# Designing a minibinder for a rice SWIRM domain

The target is the SWIRM domain of lysine-specific histone demethylase 1 homolog 1 from Oryza sativa subsp. japonica.

Target sequence: ARELDAEALIALAAGFPADSLSEDEVAAAVLPRIGGVDQTNYLVVRNHVLALWRSNPLSPVASNAALASIRAEHAHLVAAAHSFLSDHAYINFGLAPSVISL

Starting binder sequence: SPTKEEYLKLLKKNSGKNIDFLEKNYEKLSEEDKKMLKKLLRIKGGEPVDMKDIKYYKENAETVYGKTIYITLLYLNDIQELEKEIKADQ

Here is the predicted structure of the unmutated complex.
């Protein structure tokens, strides 16, 4: 069998099912409607945002940085995933206080 | 946004999920990663996070397992720092 997609494997390591909504995502109503093309696209986006964080966990993943690799028609899915992941401490955690006194 | 106590709870939940993933996959871990998993469990028990371990894993982790260890060290460091802040506020 082929290896899982690298971003799917990262999602599994973070405690998410790679190809479905987690219980936390359902409870948070990350999508207005479960199922269909929106859910498939959301899950790809959610896994990608996790992967962006995991590639450089010393810098926050900004919502606009996540958009850079995503089609504009999916911007609402990026917003949903980024907000959920950030609010639930799946991304943008462990950051040192900003070095403001340069 | 979450209170400090809510955030602490989320950090503990998510670090636990990462440790569970590592334990489920113990036999796939390198000997180095197995040793570090045992240390993660001691850190949950109160041993301070060693910043040299964070630096090492940041620079050297190549597998999903090594990256999971790195992220878990970050979670546990945040937990320890936040617990100090909460205690200082009492």
């Amino acid at each position: 069998a082929r290896e899982l997609d690298a971003e799917a494997l990262i999602a599994l390591a973070a405690g998410f099912p790679a190809d479905s909504l987690s219980e936390d995502e359902v409870a948070a109503a990350v999508l207005p409607r479960i199922g269909g093309v929106d859910q498939t696209n959301y899950l790809v986006v959610r896994n990608h945002v996790l992967a962006l964080w995991r590639s450089n966990p010393l810098s926050p993943v900004a919502s606009n940085a996540a958009l850079a690799s995503i089609r504009a028609e999916h911007a609402h899915l990026v917003a949903a995933a980024h907000s959920f992941l950030s609010d639930h401490a799946y991304i943008n955690f462990g950051l040192a206080p900003s070095v403001i006194s340069l | 946004s979450p209170t400090k106590e809510e955030y602490l709870k989320l950090l503990k939940k998510n670090s636990g999920k990462n440790i569970d993933f590592l334990e489920k996959n113990y036999e796939k871990l390198s000997e180095e990663d197995k040793k570090m998993l045992k240390k993660l469990l001691r850190i949950k028990g109160g041993e301070p996070v060693d910043m040299k371990d964070i630096k090492y894993y940041k620079e050297n982790a190549e597998t999903v397992y090594g990256k999971t260890i790195y992220i878990t060290l970050l979670y546990l460091n945040d937990i320890q720092e936040l617990e100090k802040e909460i205690k200082a506020d009492q």

Every structure and every verdict on binding here comes from computation, not experiment.

## Binder helix 1 and the surface around target A13

Does the binder attach better than the starting design after the substitution K17E?

Result: No, it is predicted to attach less well. Binder K17, in helix 1, rests against target G15 and hydrogen bonds to target Y90. Glutamate shortens the side chain and reverses its charge, and the candidate has no reliable placement on the target. The starting design remains the incumbent, the best so far.

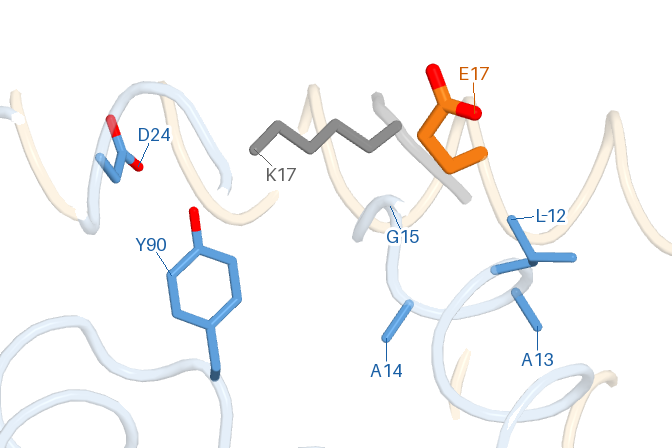
K17E near target G15, D24 and Y90, with the old side chain in gray, the new one in orange and target residues in blue. In every panel, a dashed line is a polar contact in that particular model; the text follows the consensus of the predictions, so the two can differ.

How is binding affected by F21W?

Result: Negatively, by prediction, so the incumbent stays. Binder F21, also in helix 1, lies on the small hydrophobic patch formed by target L12 and A13. With tryptophan, no convincing bound arrangement emerges, perhaps because the larger ring is hard to fit there.

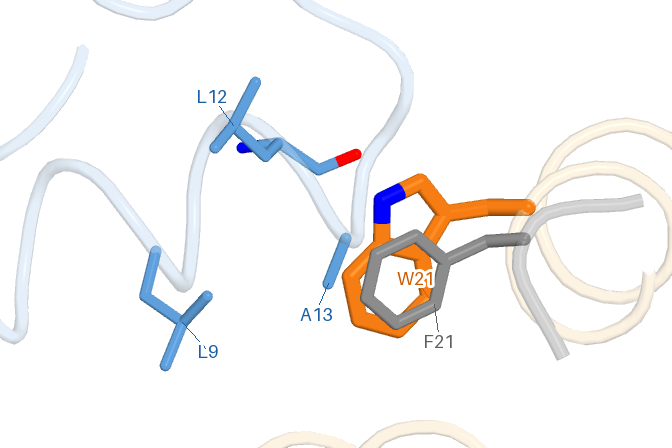
F21W beside target L9, L12 and A13.

What is the impact of K17Q on the bound state?

Result: The modelled bound state is destabilised, and lysine stays. Glutamine is neutral and can form hydrogen bonds, yet the binder's position again becomes uncertain. Together with K17E, this suggests that lysine's reach or positive charge suits the site near target G15 and Y90.

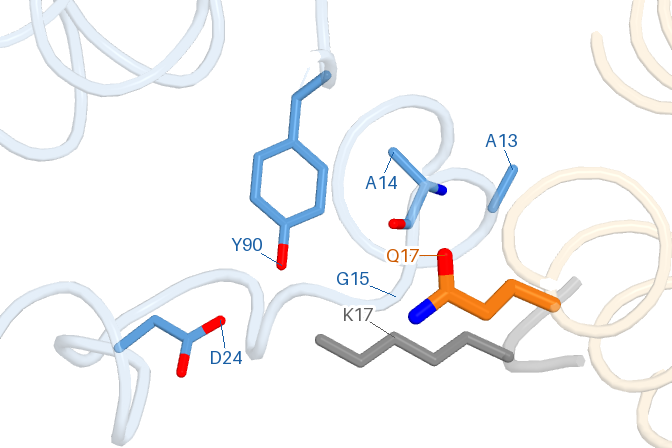
K17Q with target G15, D24 and Y90.

Does the binder attach better with F21L, Y70M and Y75I together?

Result: No, predicted attachment is about as before, and none of the three is kept. Binder L21 holds on to target A13 but not L12. In helix 4, binder M70 touches target L58 as well as P57, while binder I75 stays against target F93 without the tyrosine's hydrogen bond to the target A89 backbone. New packing elsewhere, on target A89, S98 and L102, may offset the losses.

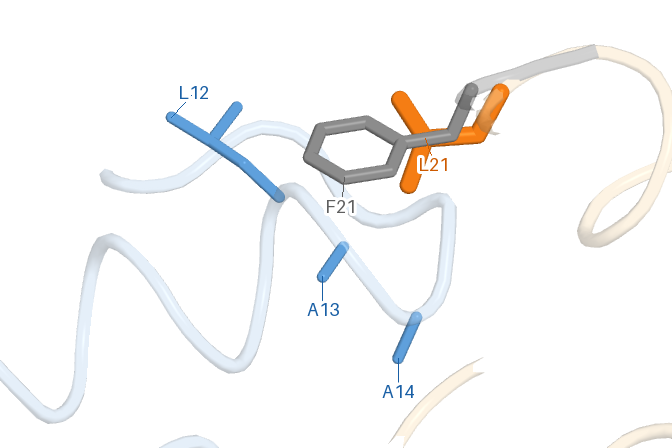
F21L, one of the three substitutions, beside target L12, A13 and A14.

## Target R54 and the stretch from H88 to Y90

How does K67N affect binding?

Result: Positively, with a large predicted gain, and this candidate becomes the incumbent. Binder K67, in helix 4, has no stable partner, whereas N67 nestles against target L9 and I10 and hydrogen bonds to target R54. A short, neutral amide plausibly suits the neighbourhood of an arginine better than another positive charge.

The binder also shifts. Its K58 makes a backbone hydrogen bond with target R54, and its V64 takes over from F21 on target L12 and A13. Binder K17 loses its bond to target Y90, so that bond appears dispensable here.

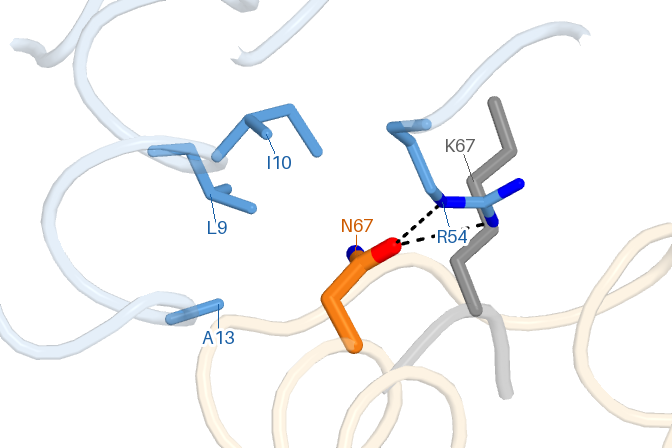
K67N among target L9, I10, A13 and R54.

What do P2K, Y7R and N14A together do to the bound state?

Result: They are predicted to destabilise it greatly, and the incumbent stands. Binder P2 sits in a loop with no lasting target contact. In helix 1, binder Y7 leans on target A89, and binder N14 hydrogen bonds to the backbone of target H88 and A89 while touching Y90. The candidate cannot be placed with confidence, and no single substitution can be blamed.

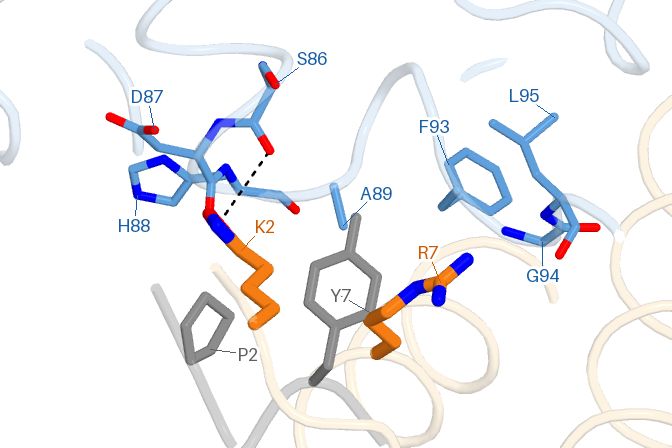
Y7R and P2K near target D87, H88, A89 and F93.

Is attachment better after N14A, E62N and D89E?

Result: No, it is predicted to be far worse, and the set is dropped. Binder A14 lacks asparagine's hydrogen bonds to the target H88 and A89 backbone and only grazes target F93. Binder position 62, in a loop, loses a faint contact with target L9, and binder position 89, in helix 4, has no steady partner either way.

The binder shifts toward target F93, G94 and L95, and its K13 loses a salt bridge with target D24. Helix 1 seems to slip from its seat, though the cause is not isolated.

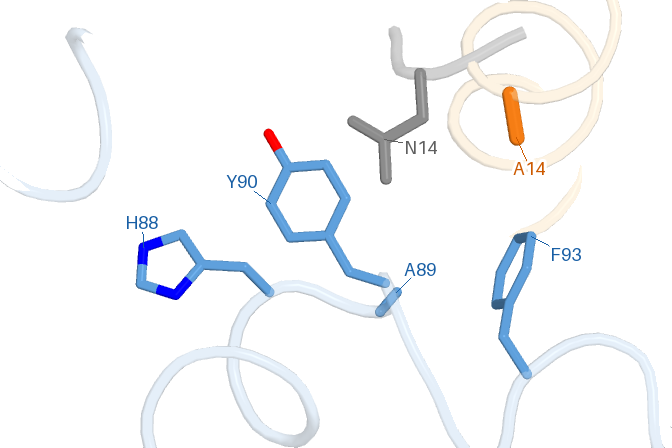
N14A with target H88, A89, Y90 and F93.

## Binder helix 4 and the loop before it

How is binding affected by L74W?

Result: Negatively, in the prediction, so leucine stays. Binder L74 touches both target P57 and F93. Tryptophan keeps P57 but trades F93 for target L58. Although some contacts form elsewhere, binder L10 leaves target H88, and the bulky ring may fit this hydrophobic site less neatly.

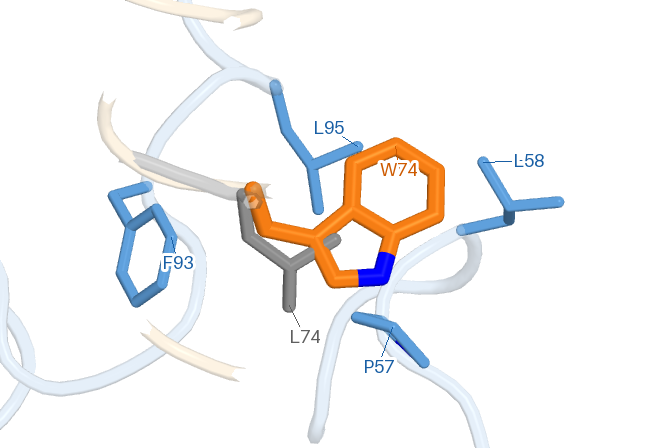
L74W among target P57, L58, F93 and L95.

How would you characterise the impact of T63L on the bound state?

Result: The computed bound state is essentially unaltered, and the incumbent is retained. Binder T63, in the loop, only brushes target L9, and leucine finds no steady contact. A few contacts change elsewhere, but the added hydrophobic surface apparently has nothing to cover.

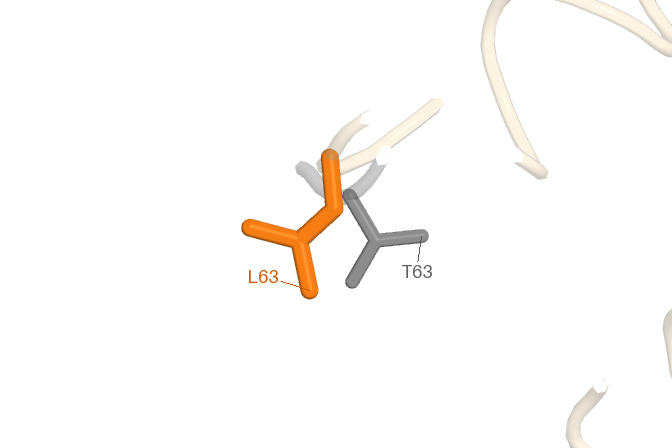
T63L, with no target residue close enough to be drawn.

Does the binder attach better after Y75F?

Result: No, it is predicted to attach far less well, and tyrosine stays. Phenylalanine preserves the packing against target F93 but lacks the hydroxyl that bonds to the target A89 backbone. That bond probably matters in this incumbent, since new hydrogen bonds to target Y90 do not compensate. Y75I loses it without a net penalty, but alongside other substitutions and before K67N, so its value seems to depend on context.

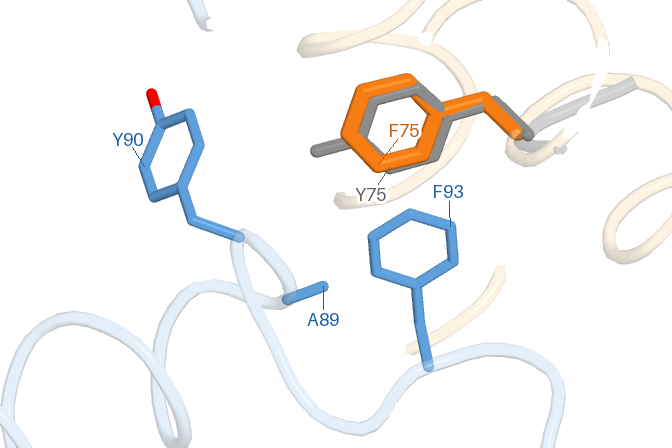
Y75F beside target A89, Y90 and F93.

What effect does A61R have on binding?

Result: A positive one, by prediction, and it joins K67N in the incumbent. Binder A61 scarcely reaches target R54 from the loop. Arginine, long and rich in hydrogen bond donors, bonds to the backbone of target R54 and S55, which likely explains the gain.

Elsewhere, binder N18 bonds to target R54, and binder K17 engages target G15 and Y90. Binder K58 gives up its backbone bond with target R54, and binder V64 leaves target L12 and A13.

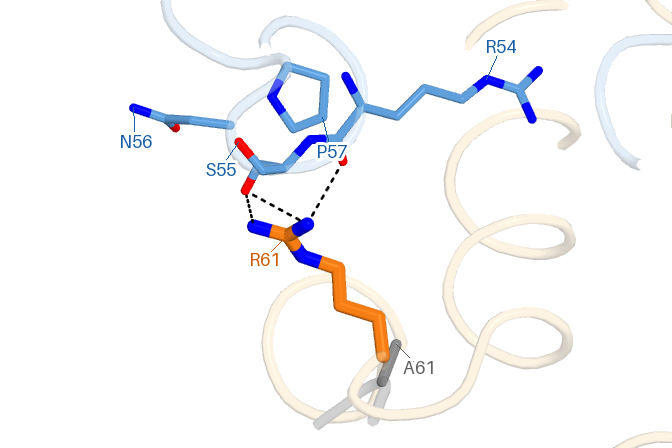
A61R near target R54, S55, N56 and P57, with the old binder laid onto the new pose.

## Along binder helix 1

What is the impact of P2K, N14A and E62D on the bound state?

Result: The modelled bound state is slightly stabilised, and all three enter the incumbent. Unlike proline, binder K2 reaches the target, hydrogen bonding to its D87 backbone. Binder A14 still touches target Y90 but loses the bonds to target H88 and A89. Binder position 62 has no steady contact before or after.

Binder L11 now meets target A89 and binder E81 bonds to target S98, while binder R61 loses its bond to target R54. No substitution can take the credit alone, but N14A is evidently tolerated in this setting, despite appearing in two much poorer candidates.

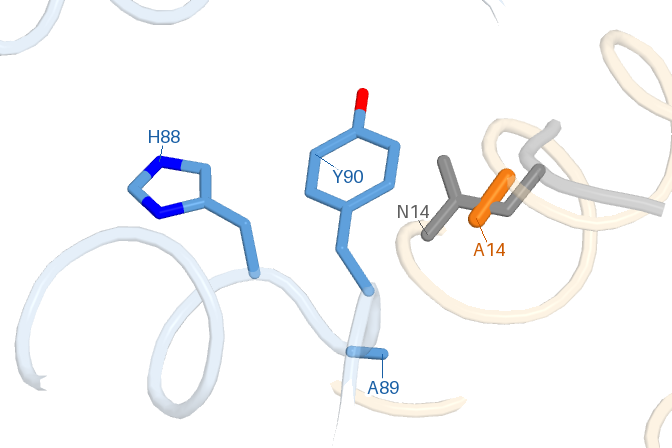
N14A beside target H88, A89 and Y90.

Does F21R make the binder attach better?

Result: No, predicted attachment is far weaker, and phenylalanine stays. In this incumbent, binder F21 is back on the hydrophobic patch, covering target L9, L12 and A13. Arginine leaves the binder with no dependable placement, probably because a charged group is costly to bury against these nonpolar side chains.

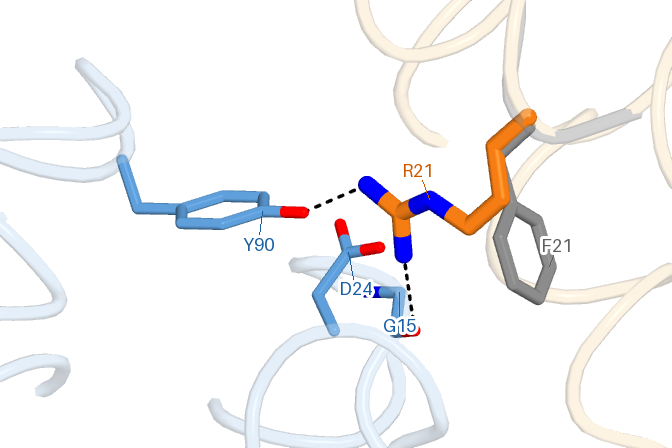
F21R with target G15, D24 and Y90, the old binder laid onto the new pose.

How is binding affected by Y7R alone?

Result: Hardly at all, by prediction, so the incumbent keeps tyrosine. Binder Y7 rests on target A89, whereas R7 lies against target F93 and hydrogen bonds to its backbone. Binder L11 also moves from target A89 to F93, and the contacts gained and lost across the interface seem to balance.

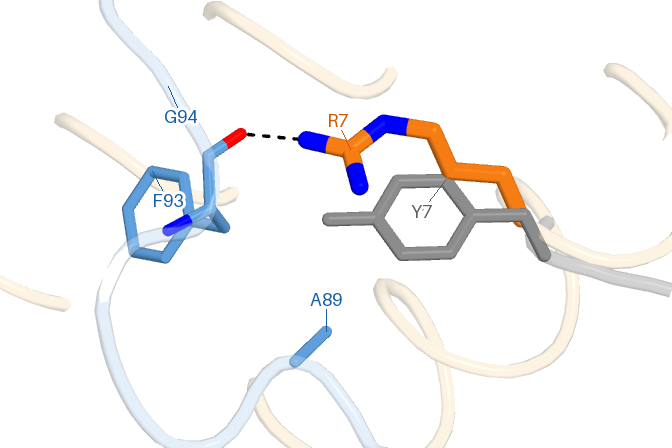
Y7R near target A89, F93 and G94.

## The whole interface

The best design carries P2K, N14A, A61R, E62D and K67N. It is predicted to bind far better than the starting design, with a confidently modelled interface.

Final binder sequence: SKTKEEYLKLLKKASGKNIDFLEKNYEKLSEEDKKMLKKLLRIKGGEPVDMKDIKYYKENRDTVYGNTIYITLLYLNDIQELEKEIKADQ

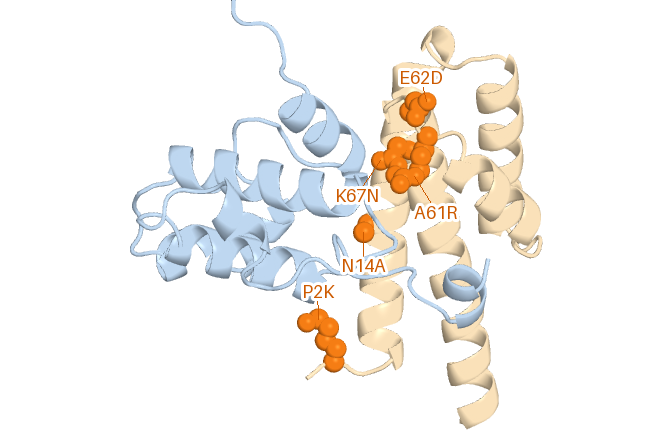
The final complex, with the target in pale blue, the binder in pale orange and the side chains that differ from the start as orange spheres.

What does this target want from a binder?

The predictions favor hydrogen bonding partners for target R54 and S55: a small, neutral amide at binder position 67 and a long donor, arginine, at 61. In the final design both bond to the target's backbone, as does the hydroxyl of binder Y75 at target A89.

They also favor hydrophobic side chains of moderate size, with binder F21 on target L9, L12 and A13, and binder I71 and L74 around target P57. Lysine is preferred at binder position 17, and the best design retains the salt bridge from binder K13 to target D24. Binder positions 7 and 63 tolerate the alternatives tried, while alanine at 14 depends on its setting.

The predictions argue against tryptophan at binder positions 21 and 74, arginine at 21, glutamate or glutamine at 17, and removing just the hydroxyl from Y75.